Side-chain replacements in a nanobody against a RelE/StbE family toxin

The starting design was a 114-residue nanobody (VHH), modelled against a largely helical face of a type II toxin-antitoxin mRNA interferase toxin of the RelE/StbE family from Candidatus Shapirobacteria. All structures and binding changes were computed predictions, and none was checked by experiment.

Target sequence: MKVIFDTKFRKIIKKRFPKSSMVRYQFTNRLKMFIDDPKNDVLKCHKLTGKMAGLNAMSVNGDVRAIYYMKCEDVACFIDIGTHNQVYGK

Starting nanobody: QVQLQESGGGLVQAGGSLRLSCAASGSTDDIFFMGWYRQAPGKQREFVAISLEGSTQYAGSVKGRFTISRDNAKNTVYLQMNSLEPEDTAVYYCNVLSLLGEYWGQGTQVTVSA

The predicted pose of the binder on its target:
Amino acid sequence: MKVIFDTKFRKIIKKRFPKSSMVRYQFTNRLKMFIDDPKNDVLKCHKLTGKMAGLNAMSVNGDVRAIYYMKCEDVACFIDIGTHNQVYGK
Amino acid sequence: QVQLQESGGGLVQAGGSLRLSCAASGSTDDIFFMGWYRQAPGKQREFVAISLEGSTQYAGSVKGRFTISRDNAKNTVYLQMNSLEPEDTAVYYCNVLSLLGEYWGQGTQVTVSA
């Protein structure tokens, strides 16, 4: 799986989760797992519904989710990262 | 854009050591990981080692013999290869994932003679 990062995602992750933060470390490890196999059960990758139809969620930790869409069969584009309320409360 | 410069490959006898370097330059903000892959003649490219923030991972075939390290100030990753075997003969590729995308080096040849 190849990954790319939307411009909005780049701004959000720098603001919410600075380079040295625990969430940045957790995301980096989960991102490696996702690249190796997005079907890994730890990631809990799933399609979203309703207003977020066409998007997917990847678990970063118990509360934090990363949101992506499939640009094509083997390319995922990450667009948002945050706590459950930050990503779903819109 | 990120540019990668690899160095340190060469010819060495079995049991010997080599140290590979890969320096990243350009837009090097927010590198997630840096690592090494290798490709032997007639084989697929295979994982060797990766440096993540706070951890490292190794292929089983190199664990205990190879050590990856990273100098964040220089955006440089190193691969110390000890107890080299003829089966380690390959082109070694640097790999970087950043917020701007994935990047690969041109590769450096490592040849281990019996």
């Amino acid at each position: 799986m190849k990954v790319i990062f939307d411009t909005k995602f780049r701004k959000i992750i720098k603001k919410r989760f600075p380079k040295s933060s625990m969430v940045r470390y957790q995301f980096t490890n989960r991102l490696k797992m996702f690249i190796d196999d997005p079907k890994n059960d730890v990631l809990k990758c799933h399609k979203l519904t309703g207003k977020m139809a066409g998007l997917n969620a990847m678990s970063v930790n118990g509360d934090v989710r990363a949101i992506y869409y499939m640009k094509c069969e083997d390319v995922a584009c990450f667009i948002d990262i945050g706590t459950h309320n930050q990503v779903y409360g819109k | 854009q990120v540019q990668l410069q690899e160095s340190g490959g060469g010819l060495v006898q079995a049991g010997g050591s080599l140290r590979l370097s890969c320096a990243a330059s350009g837009s090097t903000d927010d590198i997630f990981f840096m690592g090494w892959y290798r490709q032997a003649p007639g084989k697929q490219r295979e994982f060797v080692a990766i440096s993540l923030e706070g951890s490292t991972q190794y292929a089983g075939s190199v664990k205990g013999r190879f050590t990856i390290s990273r100098d964040n100030a220089k955006n440089t990753v190193y691969l110390q290869m000890n107890s080299l075997e003829p089966e380690d003969t390959a082109v070694y590729y640097c790999n970087v994932l950043s917020l701007l995308g994935e990047y690969w080096g041109q590769g450096t040849q490592v040849t281990v003679s019996a």

Residues were numbered sequentially along each chain, without an antibody numbering scheme. In the binder's CDR1 loop, Asp30 formed salt bridges with target Lys14 and Arg24. Binder Phe32 lay against target Phe5, Phe27, Thr28 and Leu31, and its neighbour Phe33 against target Lys32 and Ile35. In CDR2, Ile50 and Leu52 both leaned on target Lys32, while Glu53 rested on target Tyr25. In CDR3, Leu97 met target Val3 and Leu31. Binder Leu99 sat among target Phe5, Phe9, Arg10 and Ile13, with a backbone hydrogen bond to that arginine.

Each mutant was built from and compared with the reference, meaning the best design so far. Initially this was the starting design.

The mutant with p.Phe33Leu and p.Leu97Ile ranked far lower and was dropped. It removed the ring lying on target Lys32 and Ile35 and moved a side-chain branch beside target Val3 and Leu31. Both replacements were hydrophobic, so shape may have mattered, but no reliable binding pose emerged to show how.

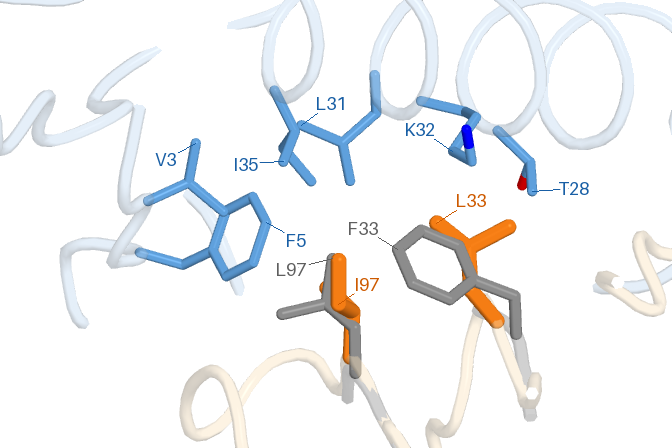
Binder p.Phe33Leu and p.Leu97Ile near target Val3, Leu31, Lys32 and Ile35, with old side chains gray, new ones orange and target residues blue. Each close-up shows one of several predicted models, with close polar atoms joined by dashes; a bond that most other predictions lack is treated as absent in the text.

Together, p.Leu97Trp and p.Leu99Lys were predicted to impair binding severely. The two CDR3 leucines had covered mostly nonpolar target surface, including Val3, Phe5 and Leu31. The mutant could not be placed with confidence, so crowding by tryptophan and repulsion between lysine and target Arg10 remained conjectures.

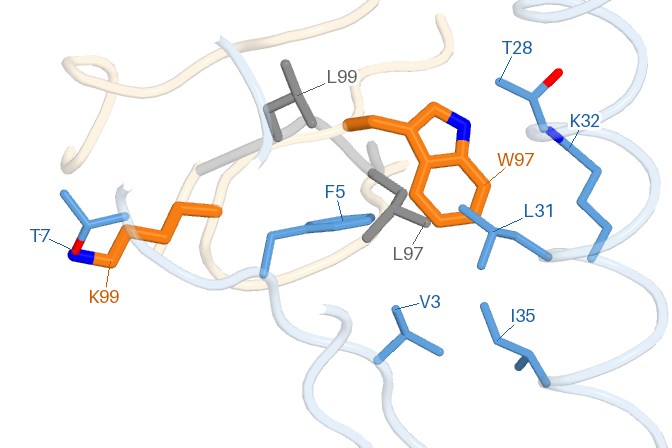
Binder p.Leu97Trp and p.Leu99Lys with target Val3, Phe5, Leu31 and Ile35.

With p.Phe32His and p.Glu53Gln, predicted binding was greatly reduced. Histidine put a smaller, more polar ring where phenylalanine had met target Phe5, Phe27 and Leu31, and glutamine removed a charge beside target Tyr25. The resulting complex was too uncertain to assign new contacts.

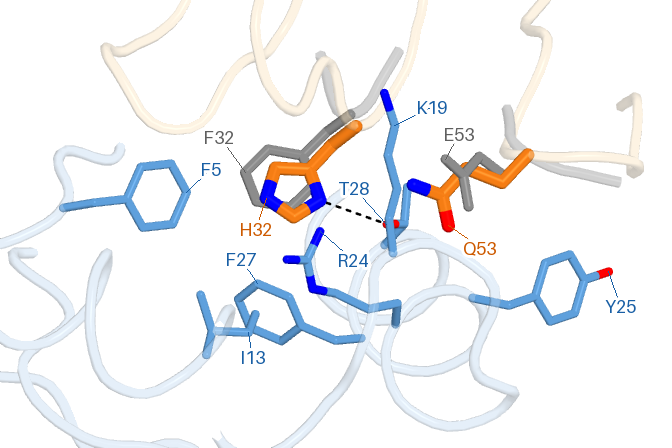
Binder p.Phe32His and p.Glu53Gln with target Phe5, Tyr25, Phe27 and Thr28.

The pair p.Asp30Thr and p.Phe33Met ranked much lower. Threonine lacked the charge that had paired with target Lys14 and Arg24, and methionine offered a flexible chain in place of the flat ring on target Lys32 and Ile35. Either loss could explain why no dependable pose was found.

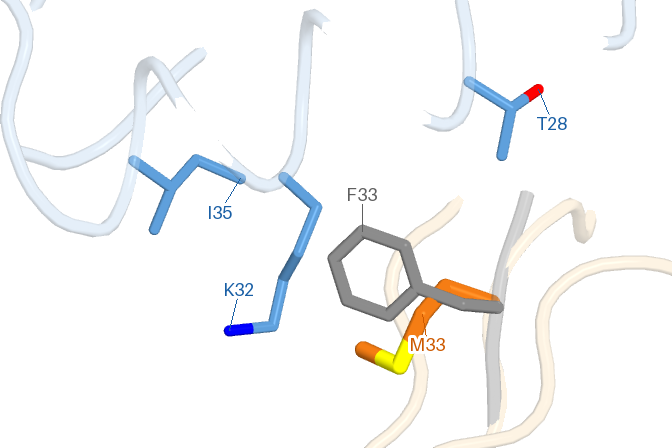
Binder p.Phe33Met, laid onto the reference pose, beside target Thr28, Lys32 and Ile35.

With p.Phe32Tyr and p.Leu99Asp, predicted binding was essentially unchanged, and the reference was kept. Binder Tyr32 retained target Phe5, Phe27 and Leu31 but lost Thr28. Binder Asp99 traded most of leucine's nonpolar contacts and its backbone hydrogen bond for a salt bridge with target Arg10. Elsewhere, binder Asp29 took over target Lys14 from binder Asp30, which now paired with target Lys19, and binder Tyr37 hydrogen-bonded to target Lys32. These polar gains may have offset the lost packing.

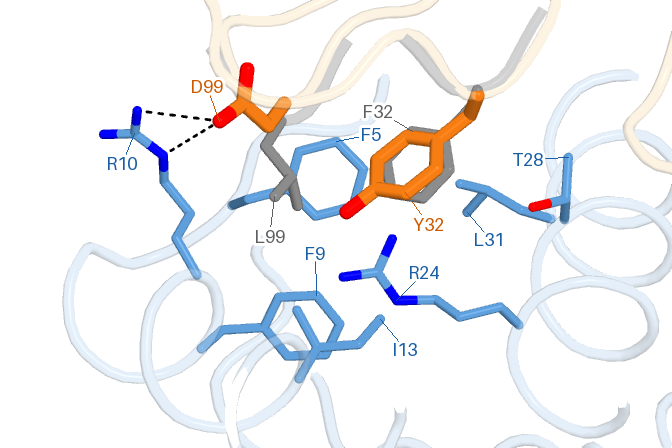
Binder p.Phe32Tyr and p.Leu99Asp among target Phe5, Phe9, Arg10 and Leu31.

The replacements p.Glu53Asn and p.Leu99Met were predicted to be harmless but brought no gain, so they were not adopted. Binder Asn53 only grazed target Tyr25 and Thr28, whereas glutamate had rested on the tyrosine. Binder Met99 stayed against target Arg10 and Ile13 but left Phe5 and Phe9 and lost the backbone hydrogen bond. The thinner contacts did not explain why the ranking held.

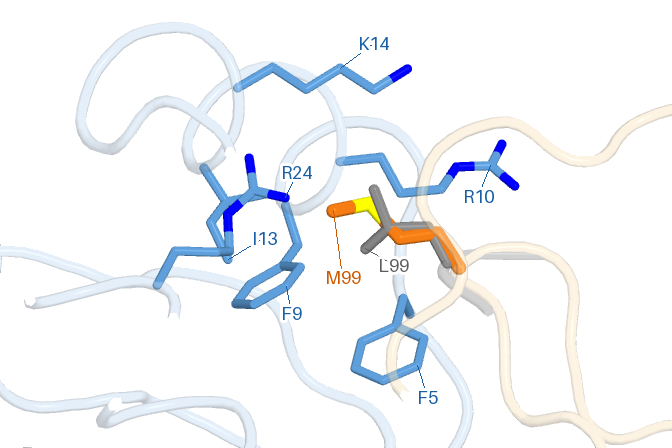
Binder p.Leu99Met with target Phe5, Phe9, Arg10 and Ile13.

Combining p.Asp30Phe with p.Leu99Tyr was predicted to diminish binding sharply. Binder Phe30 lay on target Arg10 and Ile13, and both of aspartate's salt bridges were gone. Binder Tyr99 reached only target Phe5 and Arg10. The nanobody also shifted, and its Phe32 lost target Thr28, suggesting that the original arrangement could not accommodate both new rings.

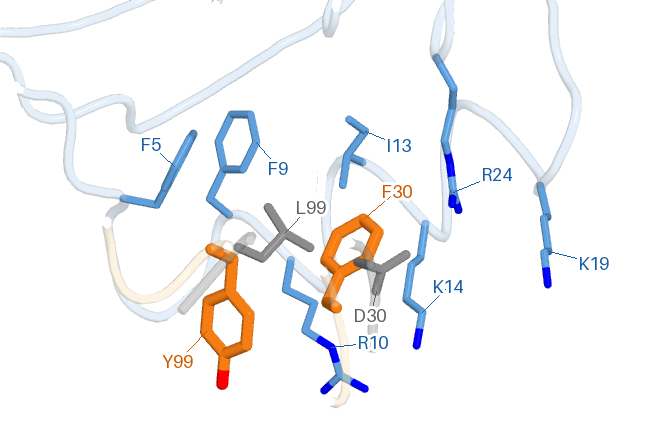
Binder p.Asp30Phe and p.Leu99Tyr with target Phe5, Arg10, Ile13, Lys14 and Arg24.

A mutant carrying p.Asp30Pro and p.Ser98Tyr ranked far below the reference. Proline removed the acid facing target Lys14 and Arg24 and may have constrained CDR1, while tyrosine added bulk where serine had only brushed target Phe5. There was no trustworthy pose from which to judge either effect.

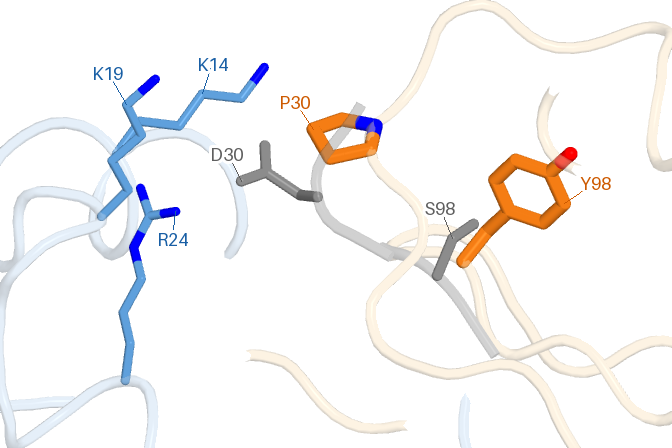
Binder p.Asp30Pro and p.Ser98Tyr with target Lys14, Lys19 and Arg24.

The combination of p.Phe32Val and p.Phe33Leu was predicted to be very harmful. It stripped CDR1 of two adjacent rings that had spanned the target from Phe5 and Phe27 to Lys32 and Ile35. Smaller aliphatic side chains probably could not cover that surface, although their placement was unresolved.

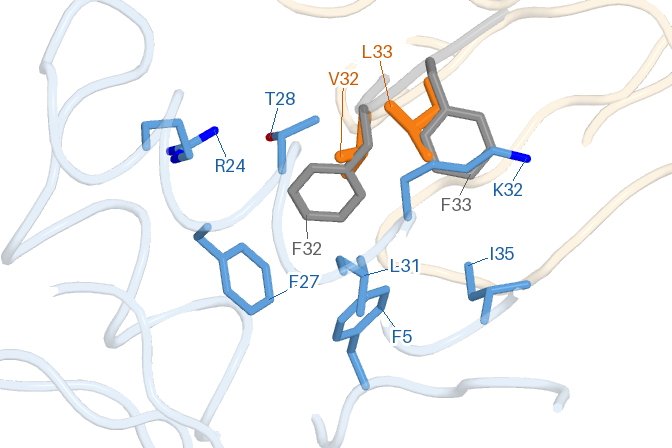
Binder p.Phe32Val and p.Phe33Leu with target Phe5, Phe27, Leu31, Lys32 and Ile35.

Introducing p.Phe33Tyr and p.Leu99Phe greatly reduced predicted binding. Binder Tyr33 still met target Lys32 and Ile35, and binder Phe99 kept all of leucine's packing partners, but the backbone hydrogen bond to target Arg10 disappeared. The larger side chain at 99 might have displaced the loop, though the contacts hardly accounted for so large a drop.

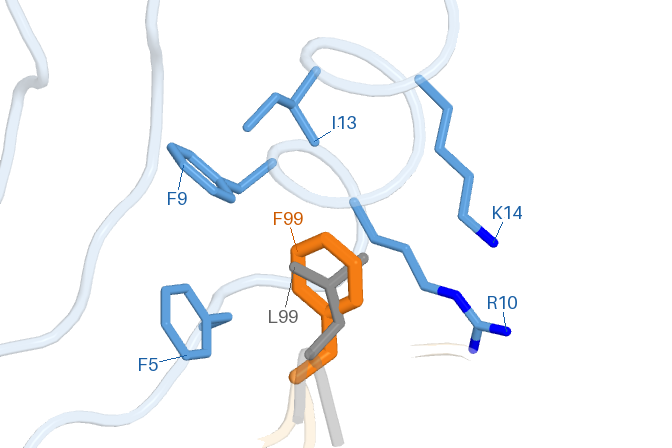
Binder p.Leu99Phe among target Phe5, Phe9, Arg10 and Ile13.

With p.Gln57Asp and p.Leu99Trp, the nanobody ranked far lower. Binder Gln57 had made only marginal contact with target Lys32, whereas binder Leu99 had been closely surrounded. Overfilling by tryptophan was therefore a plausible cause, but the mutant had no convincing pose and the replacements were not separated.

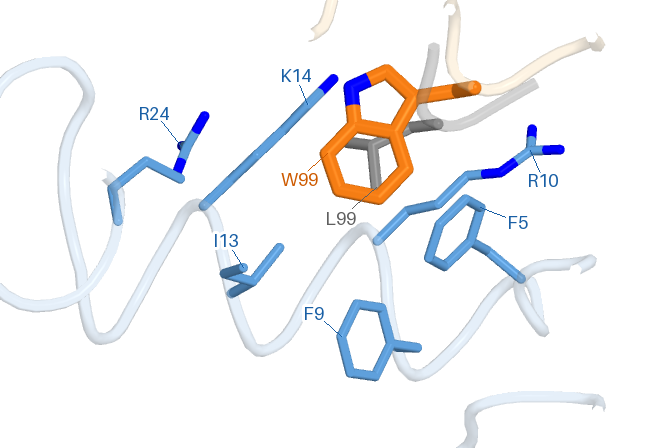
Binder p.Leu99Trp with target Phe5, Phe9, Arg10 and Ile13.

The mutant with p.Leu52Ser and p.Leu100Trp ranked lower. Binder Ser52 only skimmed target Thr28, Asn29 and Lys32, where leucine had packed against the lysine. Binder Trp100 turned a glancing contact with target Arg10 into packing, but binder Leu99 lost its hydrogen bond to that arginine and binder Phe33 lost target Ile35. The gain apparently did not repay the losses.

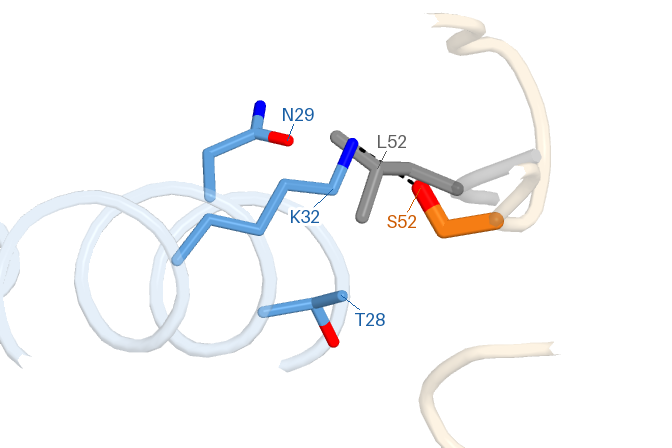
Binder p.Leu52Ser beside target Thr28, Asn29 and Lys32.

The pairing of p.Phe32Tyr and p.Ser55Gly was predicted to impair binding heavily, and the starting design remained the reference. Tyrosine added a hydroxyl to a ring that had lain against target Phe5, Phe27, Thr28 and Leu31, while binder Ser55 had scarcely reached target Asn29. The new contacts could not be established. Binder Tyr32 had been tolerated alongside Asp99, so glycine may have loosened CDR2, or the tyrosine's effect may have depended on its partner replacement.

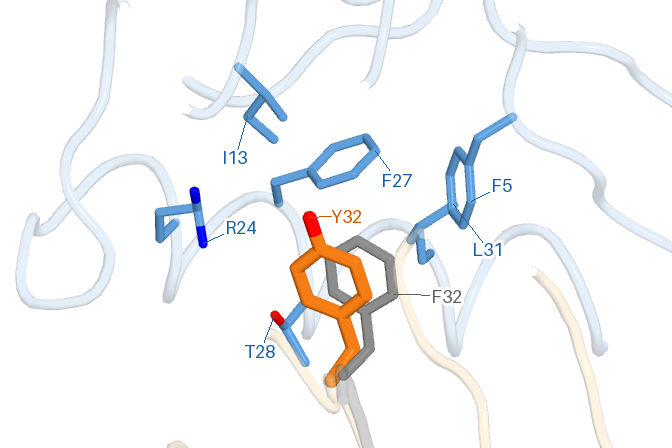
Binder p.Phe32Tyr with target Phe5, Phe27, Thr28 and Leu31.

The replacements p.Thr28Val and p.Phe33Trp were predicted to boost binding, and this mutant became the reference. Binder position 28 had no persistent target contact before or after. Binder Trp33 kept target Lys32 and Ile35 and added Leu31, consistent with a broader ring covering more of the helix, though its effect was not isolated. Binder Asp29 replaced Asp30 as the partner of target Lys14, binder Glu53 hydrogen-bonded to the backbone of target Ser20, and binder Leu97 reached target Phe5.

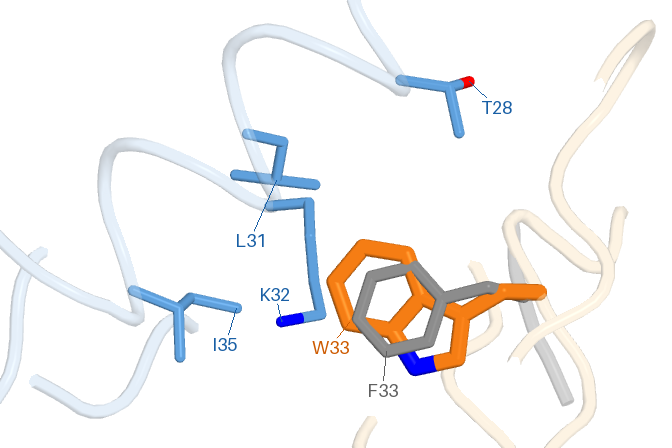
Binder p.Phe33Trp beside target Thr28, Leu31, Lys32 and Ile35.

Adding p.Glu53Asn and p.Leu100Ala improved predicted binding, and both were carried forward. In place of glutamate's bond to target Ser20, binder Asn53 hydrogen-bonded to target Asn29 and the Tyr25 backbone while packing against target Tyr25 and Thr28. Binder Ala100, like leucine, hardly met target Arg10. Binder Asp29 gained a salt bridge to that arginine, binder Leu52 gained packing on target Lys32, and binder Leu97 lost target Phe5. The short amide seemed to suit this helix, but it had made no such bonds alongside binder Met99, so its value probably depended on context.

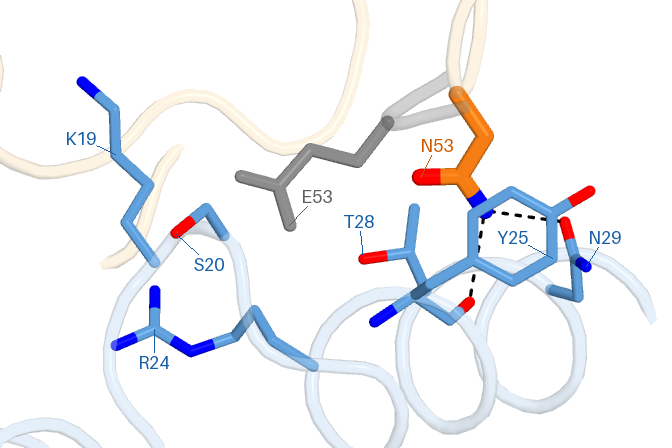
Binder p.Glu53Asn with target Ser20, Tyr25, Thr28 and Asn29.

The mutant with p.Leu52Ile and p.Glu102Gly ranked higher and became the reference. Binder Ile52 lay on target Thr28 and Lys32 just as leucine had. Binder Gly102 lightly touched target Val3, where glutamate had made no lasting contact. These small differences did not explain the improvement.

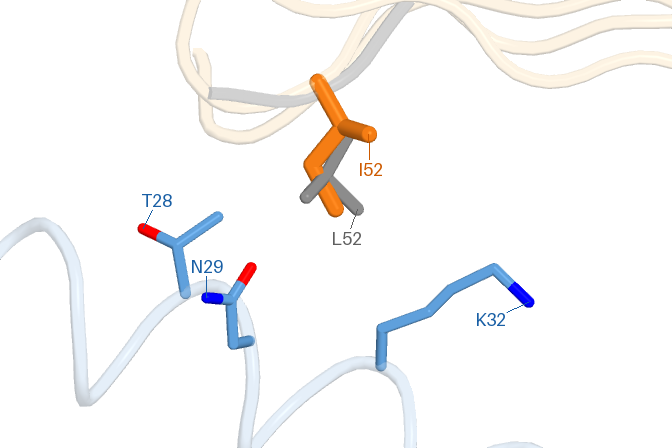
Binder p.Leu52Ile beside target Thr28, Asn29 and Lys32.

Together, p.Asn53Asp and p.Leu99Ile were predicted to be strongly harmful. Binder Asp53 lost asparagine's hydrogen bonds and merely brushed target Ser20, perhaps because a carboxylate cannot donate hydrogen bonds as an amide does. Binder Ile99 kept target Phe9, Arg10 and the backbone bond but lost Phe5, Ile13 and Lys14. Other contacts rearranged: binder Phe32 exchanged target Leu31 for Ile13, and binder Phe47 took over target Lys32 from binder Ile52.

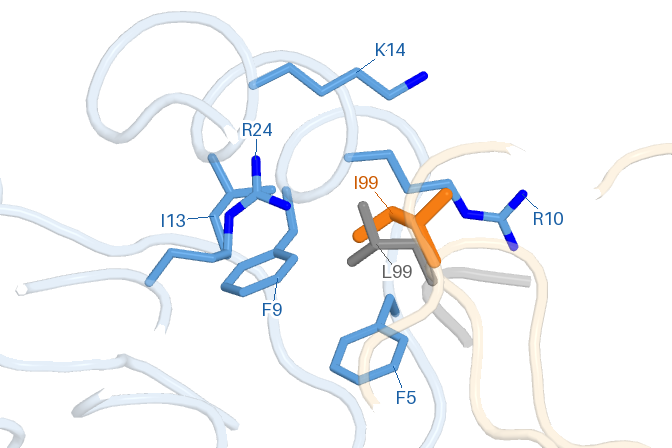
Binder p.Leu99Ile among target Phe5, Phe9, Arg10, Ile13 and Lys14.

With p.Leu97Trp and p.Leu99Ala, predicted binding was much reduced. Tryptophan may have been too large beside target Val3 and Leu31, and alanine too small to reach leucine's partners around target Phe9 and Ile13. As with the earlier Trp97 mutant, no credible complex was obtained.

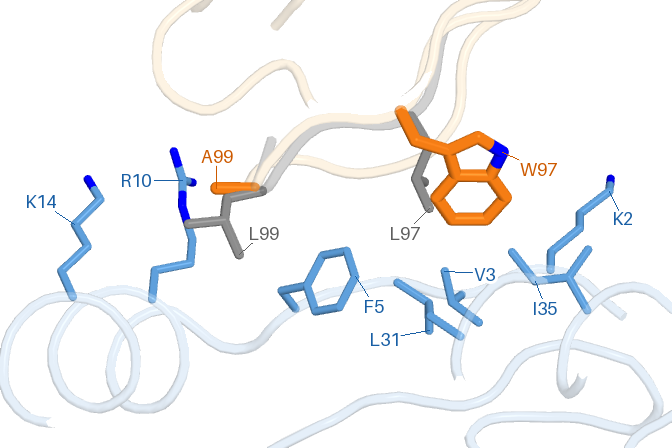
Binder p.Leu97Trp and p.Leu99Ala, laid onto the reference pose, with target Val3, Phe5, Arg10 and Leu31.

The mutant bearing p.Leu99Phe and p.Gly102Phe ranked far lower, leaving the reference in place. Binder Phe99 kept leucine's packing partners and added target Arg24, while position 102 swapped a faint contact with target Val3 for one with Ile35. Target Arg10 lost both its backbone hydrogen bond with binder position 99 and its salt bridge with binder Asp29. Both Phe99 mutants lacked that hydrogen bond, suggesting that the ring disturbed the loop's fit.

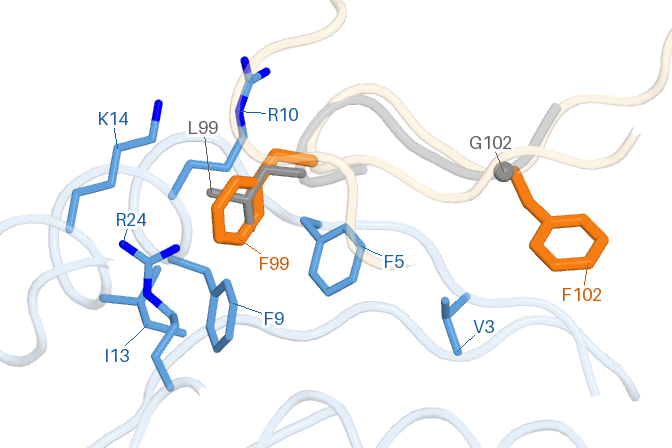
Binder p.Leu99Phe and p.Gly102Phe with target Val3, Phe5, Arg10, Ile13 and Arg24.

The best design overall carried p.Thr28Val, p.Phe33Trp, p.Leu52Ile, p.Glu53Asn, p.Leu100Ala and p.Glu102Gly. It ranked far higher than the starting design, and its interface was predicted with confidence.

Final nanobody: QVQLQESGGGLVQAGGSLRLSCAASGSVDDIFWMGWYRQAPGKQREFVAISINGSTQYAGSVKGRFTISRDNAKNTVYLQMNSLEPEDTAVYYCNVLSLAGGYWGQGTQVTVSA

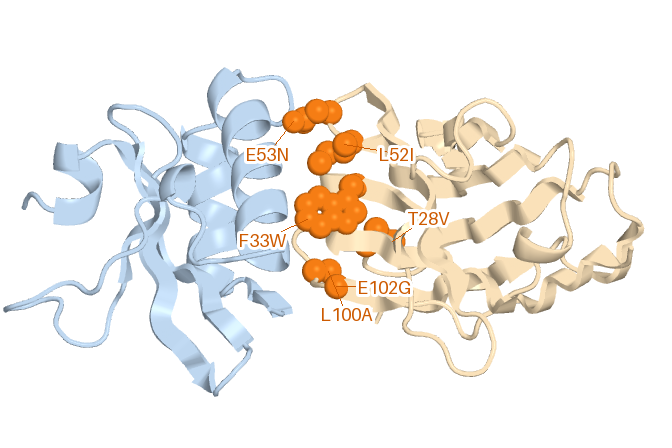
The whole final complex, with the target pale blue, the binder pale orange and side chains that differ from the start as orange spheres.

The predictions favored a hydrophobic centre with acidic residues at its edge. In the binder, this meant phenylalanine at 32 against target Phe5, Phe27 and Leu31, and a broad tryptophan ring at 33 over target Leu31, Lys32 and Ile35. It also meant aliphatic side chains at 50 and 52 along target Lys32, and leucines at 97 and 99, the latter keeping its backbone bond to target Arg10. Around that centre, binder Asp29 and Asp30 matched target Arg10, Lys14 and Arg24, and a neutral amide at 53 bonded to target Tyr25 and Asn29.

Designs with smaller side chains at binder 32 or 33, no acid at 30, serine at 52, or aromatic rings at 97 or 99 were disfavored. Methionine and aspartate at 99 were each tolerated in one combination, without predicted gain. Because all replacements came in pairs, these preferences for single positions remained inferences.